The target is an Lrp/AsnC ligand binding domain-containing protein from Halorussus.

Target sequence: MVRAYTAIITGAGASEGVTAALRDVPGVTEAHVVAGDFDVIAEIEAETVRDLQKVVTGGIHALEDVGTTRTYIQMD

Starting nanobody: QLQLVESGGGLVQAGGSMRLSCAASGTIESLVMGWHRQAPGKQRELVAKIDIISQEIDDSVKGRFTISRDNTKNTVYLQMNSLKVEDTAVYYCAAKRKRSPDYQYWGQGTQVTVSS

The two are predicted to dock like this:
Amino acid sequence: MVRAYTAIITGAGASEGVTAALRDVPGVTEAHVVAGDFDVIAEIEAETVRDLQKVVTGGIHALEDVGTTRTYIQMD
Amino acid sequence: QLQLVESGGGLVQAGGSMRLSCAASGTIESLVMGWHRQAPGKQRELVAKIDIISQEIDDSVKGRFTISRDNTKNTVYLQMNSLKVEDTAVYYCAAKRKRSPDYQYWGQGTQVTVSS
Repeated sequence: MVRAYTAIITGAGASEGVTAALRDVPGVTEAHVVAGDFDVIAEIEAETVRDLQKVVTGGIHALEDVGTTRTYIQMD
Repeated sequence: QLQLVESGGGLVQAGGSMRLSCAASGTIESLVMGWHRQAPGKQRELVAKIDIISQEIDDSVKGRFTISRDNTKNTVYLQMNSLKVEDTAVYYCAAKRKRSPDYQYWGQGTQVTVSS
């Protein structure tokens, strides 16, 4: 199991909708609206780094109102 | 509304192979896709499911059936090898969101008949 965190900028007023949609994406374990430079943070898990990439590119970026993302792979 | 259309069913002799296709009218990348079957007089049962990171095959067909997807064509496949008469059923493609308890979108089904 590998874990990562993806910070997401959403469209205006879209953070709650994106957060709810994220929870239905396979590989997303948590999603929360946040304050700061990003609007949403998702926790993702998969068996391999390649599968994490599928979650980000095929799952998260497939959603409406998802803009810039930055993904941080957990090392500890 | 997402529409699902199965194809590839028909008549096949026992021991043979057949590939079913399920074409979706929209993106299926973030959905859980499943193949179900209903034999005469039996309840509908899940045969295989797939999502963007995982796949699961029912134990009764493991080693004989495989599931795959082509996201660029919004299509899911069921490859059925070493077919047995007991595999005779109507096969349905279905889709749901991960957290949904039930499949929300269903195709009309395709008949698979395995003769001895």

All structures and binding effects described here come from prediction, and none has been measured.

The first mutant carries I52L in the nanobody's CDR2 and ranks better than the starting design. Isoleucine rests against target P26, while leucine keeps that contact and also reaches target K54 and G58. The two side chains are the same size, but leucine branches farther from the backbone, which probably puts its methyl groups closer to this surface. The mutant becomes the parent, the best design so far and the one on which new swaps are made.

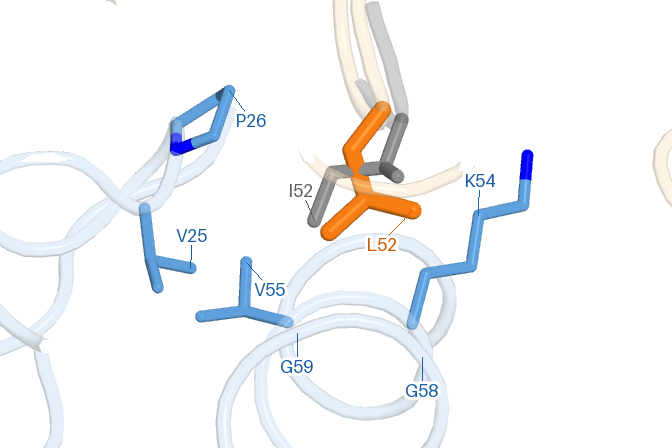
I52L, with the old side chain in gray, the new one in orange and target residues, including P26, K54 and G58, in blue. In every panel, a dashed line is a polar contact in that particular model; the text follows the consensus of the predictions, so the two can differ.

D51E, also in CDR2, ranks far worse than the parent. The binder's D51 lies against target P26, and with glutamate there the nanobody cannot be placed reliably on the target. The charge is unchanged, so the extra length is the likely problem. Aspartate stays.

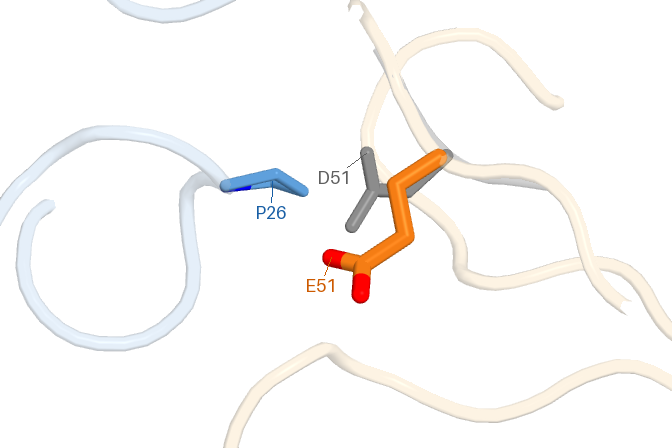
D51E laid onto the parent's pose, beside target P26.

With L52N, predicted binding is weaker. Leucine touches target P26, K54 and G58, whereas the asparagine mutant has no dependable binding geometry. An amide has roughly leucine's shape but needs hydrogen-bond partners, which this patch may not offer. The parent keeps leucine.

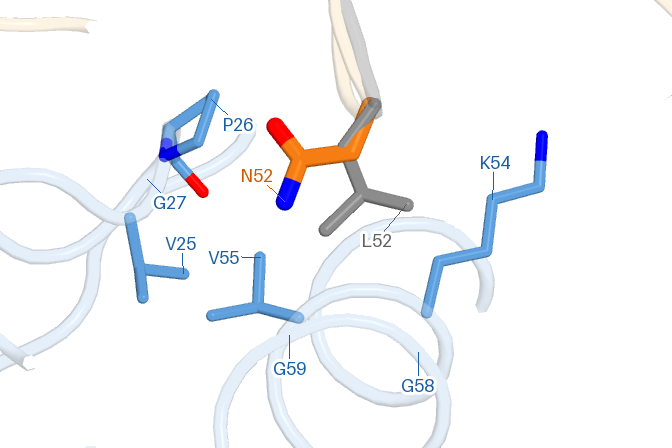
L52N overlaid on the parent's pose, near target P26, K54 and G58.

The next mutant pairs E29I in CDR1 with K98Y in CDR3, and it is predicted to bind more tightly. Binder position 29 touches target G58 both before and after, but now without a charge. At position 98, lysine hydrogen-bonds to the backbone of target R23, V25 and V28 and leans on D24 and V25. Tyrosine gives up those bonds and lies against D24 and P26. Aromatic rings often pair well with proline, and shedding charges may make the interface cheaper to bury, but neither swap can be credited on its own. Both pass into the new parent.

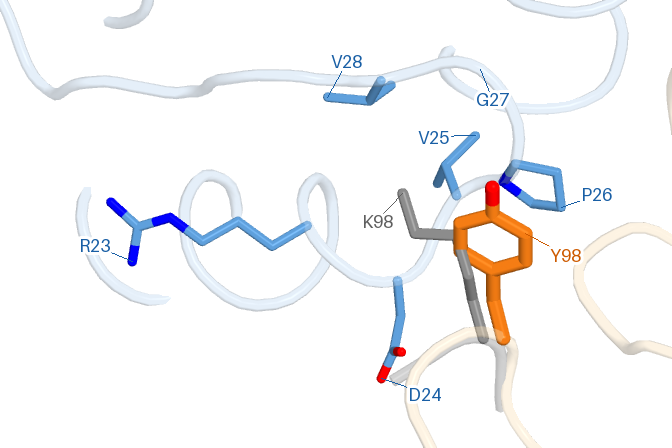
K98Y beside the target stretch from R23 to V28.

Y98R has a strongly negative predicted effect. Tyrosine's contacts with target D24 and P26 give way to an uncertain complex. Arginine might look like a natural partner for D24, yet the result suggests that a nearby opposite charge cannot make up for losing the ring. Y98 is retained.

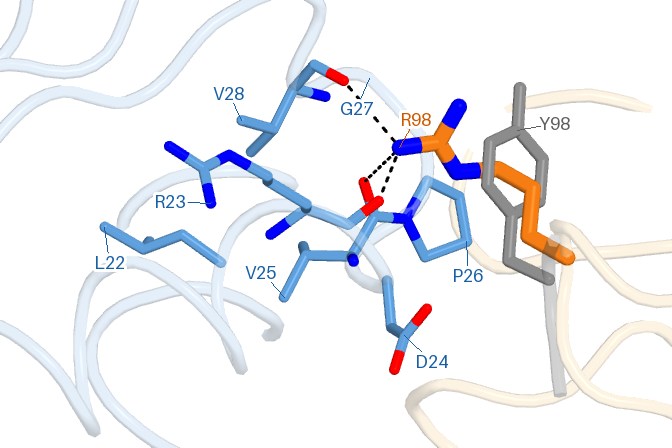
Y98R with target residues L22 to V28, including D24 and P26.

One position earlier in CDR3, R97N ranks far worse. The parent's arginine forms a salt bridge with target D24, and the mutant yields no trustworthy arrangement of the two proteins. Asparagine is shorter and neutral, so loss of that charge pair is a plausible cause. The swap is dropped.

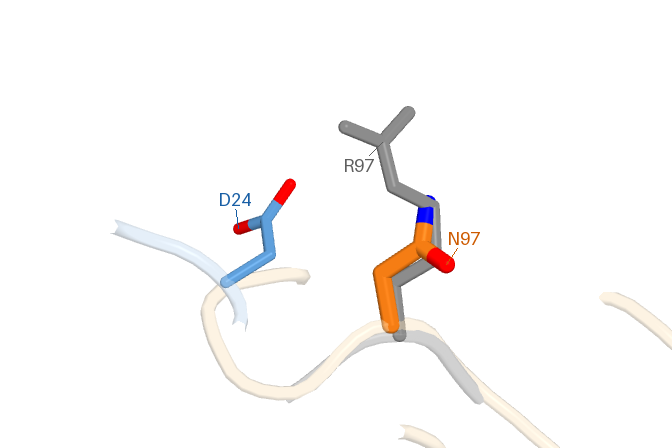
R97N next to target D24.

Combining I29L with R99Y makes predicted binding much weaker. In the parent, I29 touches target G58, and R99 in CDR3 hydrogen-bonds to the backbone of target R23. The mutant's placement is too doubtful to read new contacts from, and this pair alone cannot show which swap does the harm. Neither is kept.

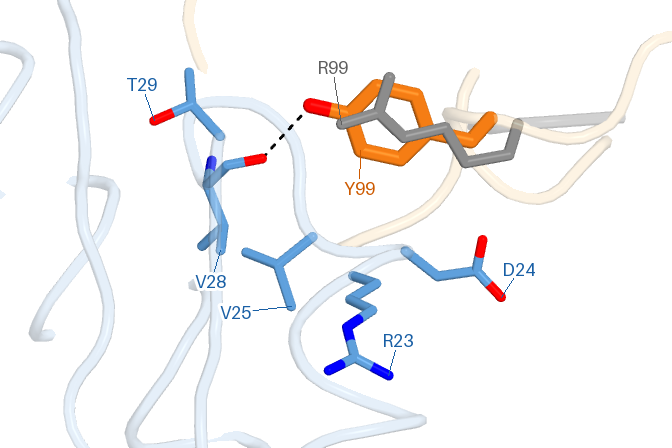
The R99Y swap of the double mutant, near target R23, D24 and V28.

R99Y by itself also ranks far worse, again without a well-defined complex. This swap is therefore enough to produce a loss like the previous one, while the effect of I29L remains unknown. Arginine's flexible chain ends in hydrogen-bond donors well suited to backbone carbonyls, and a rigid tyrosine probably cannot reach target R23 in the same way. R99 stays.

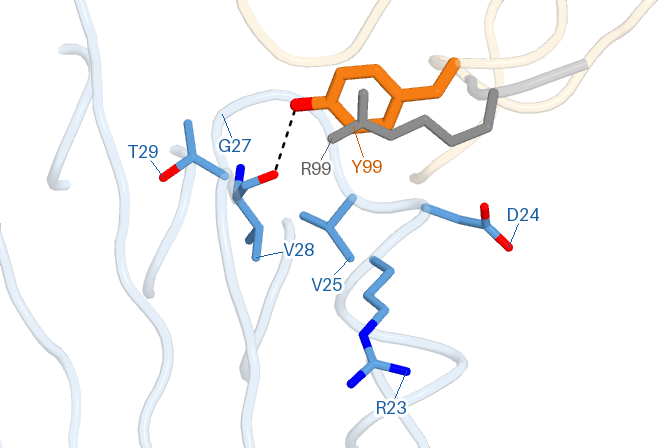
R99Y alone, with target R23, D24, G27 and V28.

Back in CDR2, the L52V mutant is predicted to bind much more weakly. In the current parent, leucine contacts target P26 and K54, but with valine the binding mode is unresolved. Valine is still hydrophobic, though shorter and branched next to the backbone, so reach and shape appear to matter here too. The parent is unchanged.

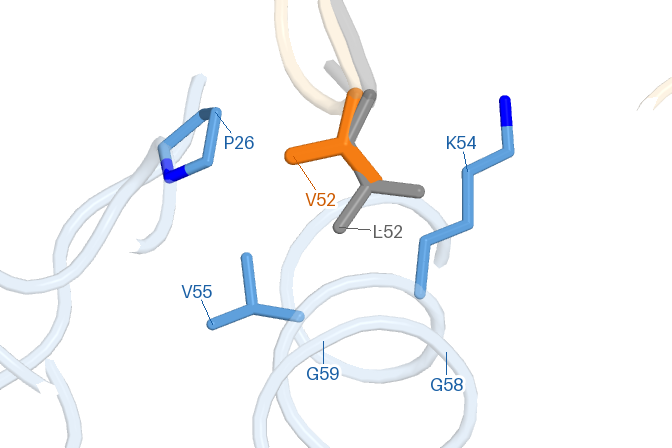
L52V placed on the parent's pose, facing target P26, K54 and V55.

Together, I29E and L52Q have a large negative predicted effect. The parent's I29 meets target G58 and its L52 meets P26 and K54, and no contacts can be assigned with confidence once both are polar. Glutamine is a reasonable suspect given the result for L52N, but the return of glutamate at position 29 may contribute. Both swaps are discarded.

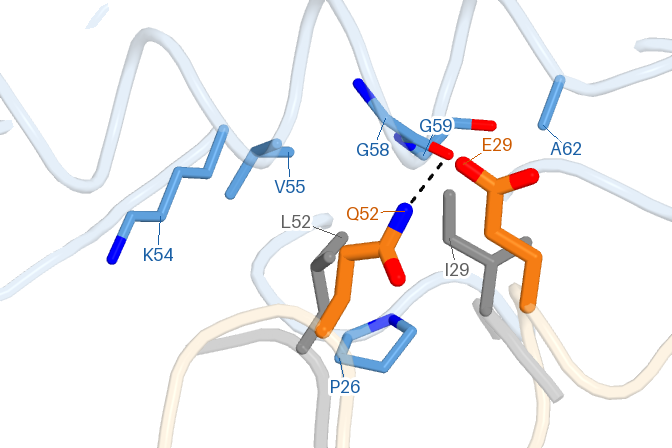
L52Q and I29E near target P26, K54, G58 and A62.

R97Y ranks worse than the parent. The salt bridge to target D24 is replaced by a glancing contact between tyrosine and that aspartate. The loss is smaller than with asparagine, but both neutral replacements point to the value of a positive charge here, and arginine is kept.

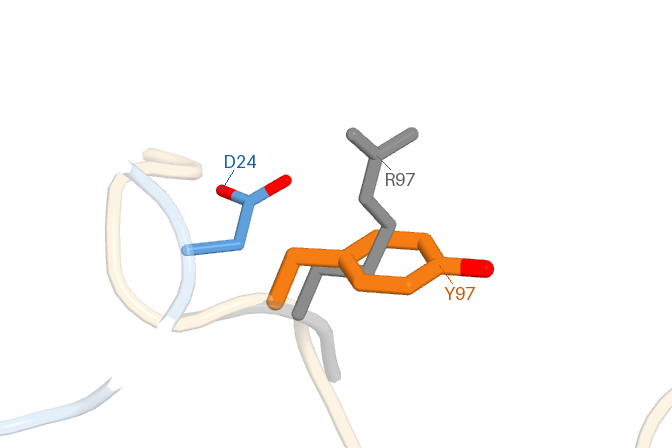
R97Y beside target D24.

Predicted binding is far weaker with L52D. Where leucine sits against target P26 and K54, aspartate leaves the nanobody without a convincing position. The nearby lysine does not guarantee a salt bridge, and stripping water from a carboxylate next to proline probably costs more than any attraction returns. Leucine remains.

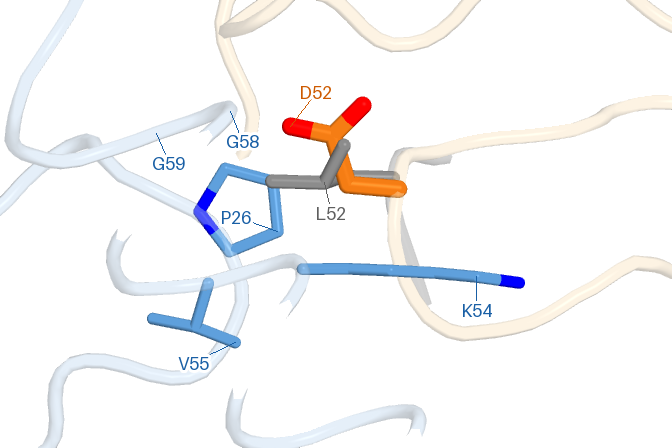
L52D among target P26, K54, V55 and G58.

The neighbouring CDR2 swap I53Y ranks far worse. Isoleucine nestles against the target's P26, D51 and V55, while the tyrosine mutant gives no reliable model of the interface. A long, flat ring may simply not fit a space that suits a compact aliphatic group. I53 is retained.

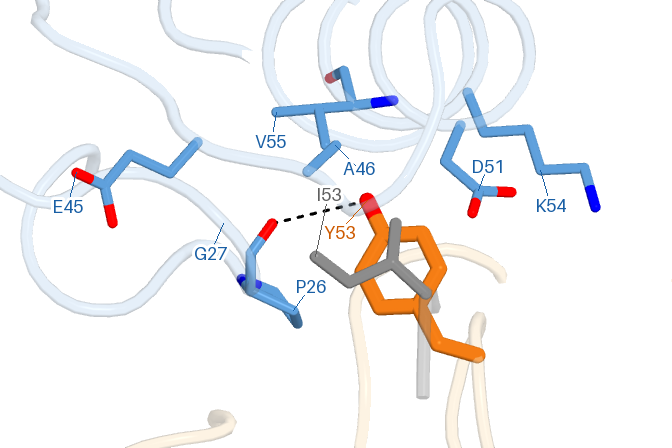
I53Y surrounded by target residues including P26, E45, D51 and V55.

For L52W, the predicted effect is strongly negative. Leucine's fit against target P26 and K54 is exchanged for an ill-defined complex. Tryptophan offers much more hydrophobic surface, but its bulk probably crowds the site, so the position seems to have an upper size limit as well as a lower one. The parent stands.

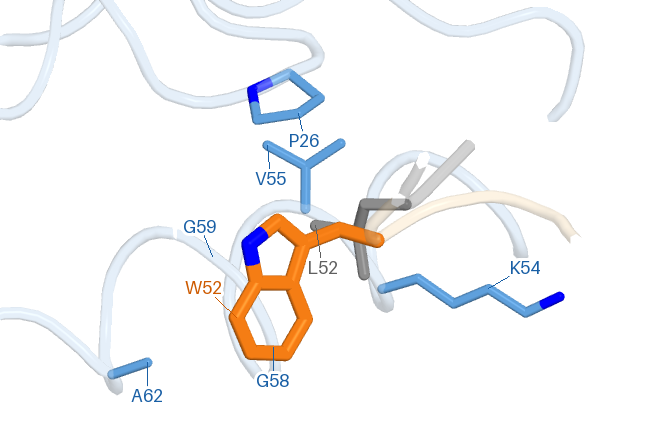
L52W with target P26, K54, G58 and A62.

Y98M is predicted to bind far more weakly. Tyrosine covers target D24 and P26, and with methionine the docking becomes uncertain. Since both a charged chain and a nonpolar one fall short of the parent, the flat ring or its hydroxyl may be what counts. Tyrosine stays.

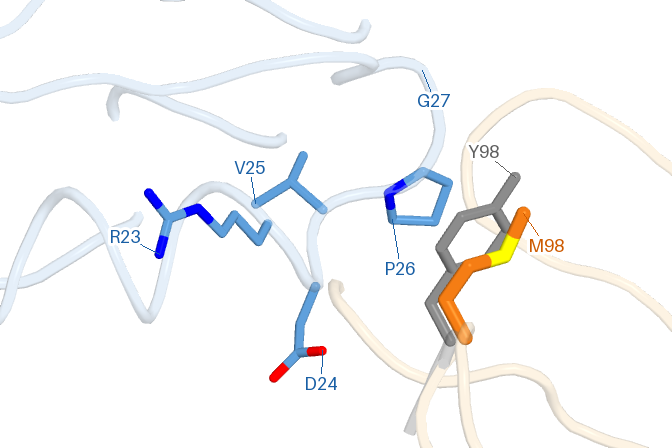
Y98M alongside target residues R23 to G27.

A mutant with S30E in CDR1 and D51R in CDR2 ranks far worse. The parent's S30 only brushes target D24, V25, P26 and G59, and its D51 rests on P26. The mutant cannot be positioned with any certainty. Glutamate could be repelled by target D24, and arginine both lengthens position 51 and reverses its charge, but the two effects cannot be separated. Neither swap is carried forward.

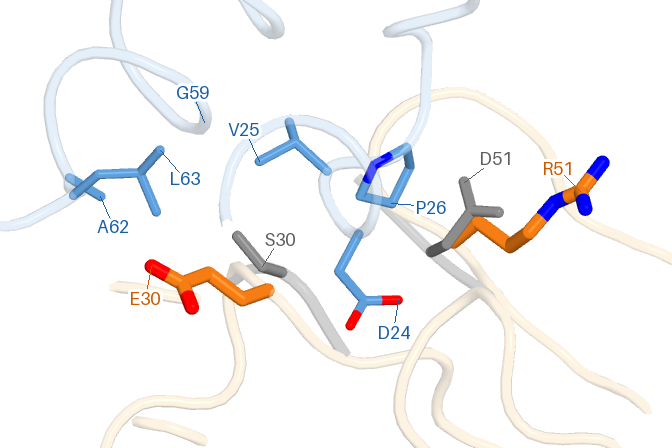
S30E and D51R laid onto the parent's pose, near target D24, V25, P26 and G59.

I29T leaves predicted binding about the same. Isoleucine sits against target G58, whereas the smaller, more polar threonine just grazes it. Close packing here thus seems to add little, although this does not settle what removing the original glutamate contributed. The parent keeps I29.

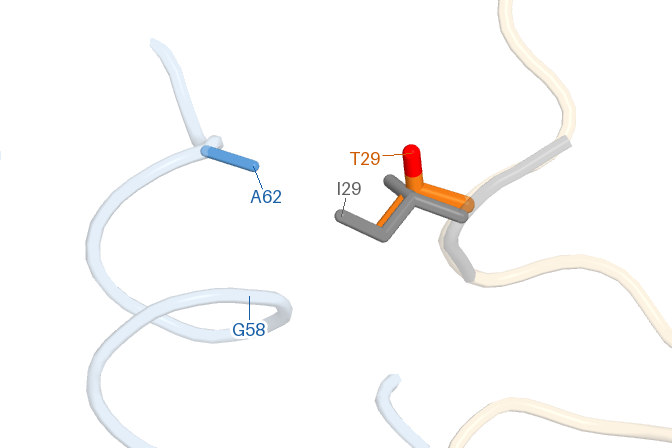
I29T next to target G58 and A62.

L52I, which restores the starting residue, ranks far worse. Leucine contacts target P26 and K54, and with isoleucine the complex is no longer clearly defined. The direction agrees with the first mutant and again suggests that the branch point matters. The gap is larger in this background, for reasons the contacts do not reveal. Leucine is kept.

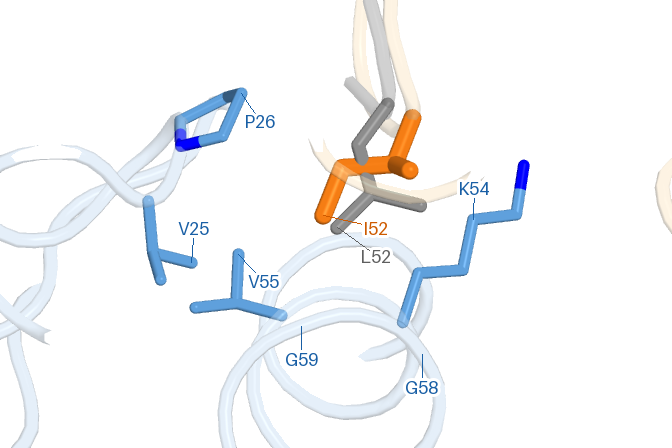
L52I facing target P26, K54 and G58.

With S30N in CDR1, predicted binding is much stronger. Serine makes only faint contact with target D24, V25, P26 and G59. Asparagine settles against V25, P26 and G59 and adds a hydrogen bond to the G59 backbone. Its slightly longer side chain appears to fill a gap between the target's loop and helix while finding a partner for its amide. This mutant becomes the parent.

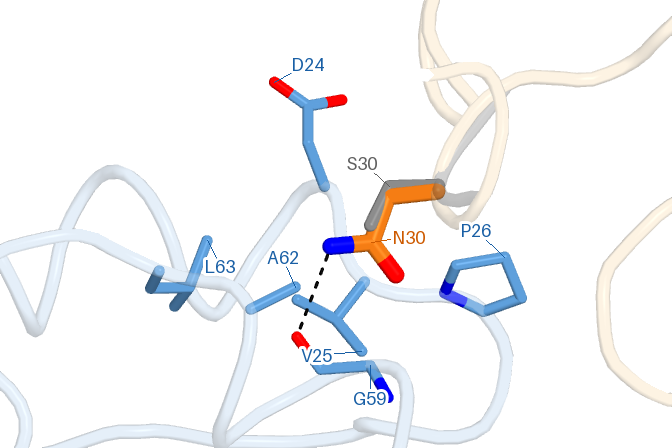
S30N among target V25, P26 and G59.

The best design overall carries E29I, S30N, I52L and K98Y. It ranks far better than the start, and its interface is predicted with confidence.

Final nanobody: QLQLVESGGGLVQAGGSMRLSCAASGTIINLVMGWHRQAPGKQRELVAKIDLISQEIDDSVKGRFTISRDNTKNTVYLQMNSLKVEDTAVYYCAAKRYRSPDYQYWGQGTQVTVSS

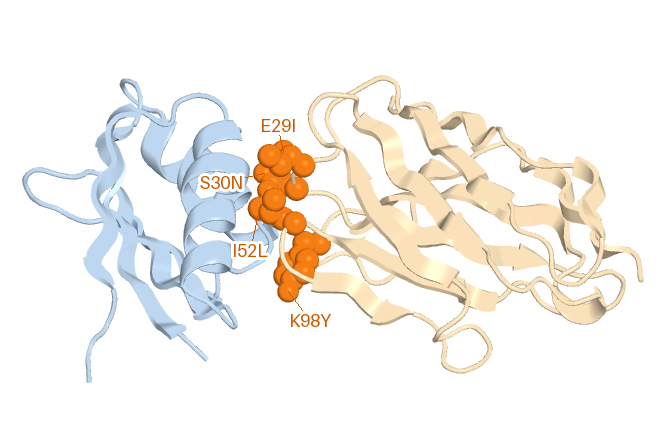
The whole final complex, with the target in pale blue, the binder in pale orange and the side chains changed by E29I, S30N, I52L and K98Y as orange spheres.

Against this target, the predictions favor a binder that surrounds target P26 with closely fitted side chains, here N30, D51, L52, I53 and Y98. At binder position 30 they favor asparagine, which spans the loop and helix and bonds to the backbone of target G59. In CDR2 they prefer the short aspartate at 51, leucine over every alternative tried at 52, and a compact hydrophobic isoleucine at 53. In CDR3 they favor arginine at 97 to pair with target D24, tyrosine at 98 to lie over D24 and P26, and arginine at 99, which in the final model bonds to the backbone of target R23 and V28. Binder position 29 is more forgiving and accepts isoleucine or threonine.

The swaps to avoid, by these predictions, are those that add bulk in CDR2, put a polar or beta-branched residue at 52, neutralize the arginine at 97 or 99, or trade the ring at 98 for a flexible chain. Even swaps that look conservative, such as D51E and L52I, carry a large predicted cost, so side-chain shape deserves as much attention as chemical class.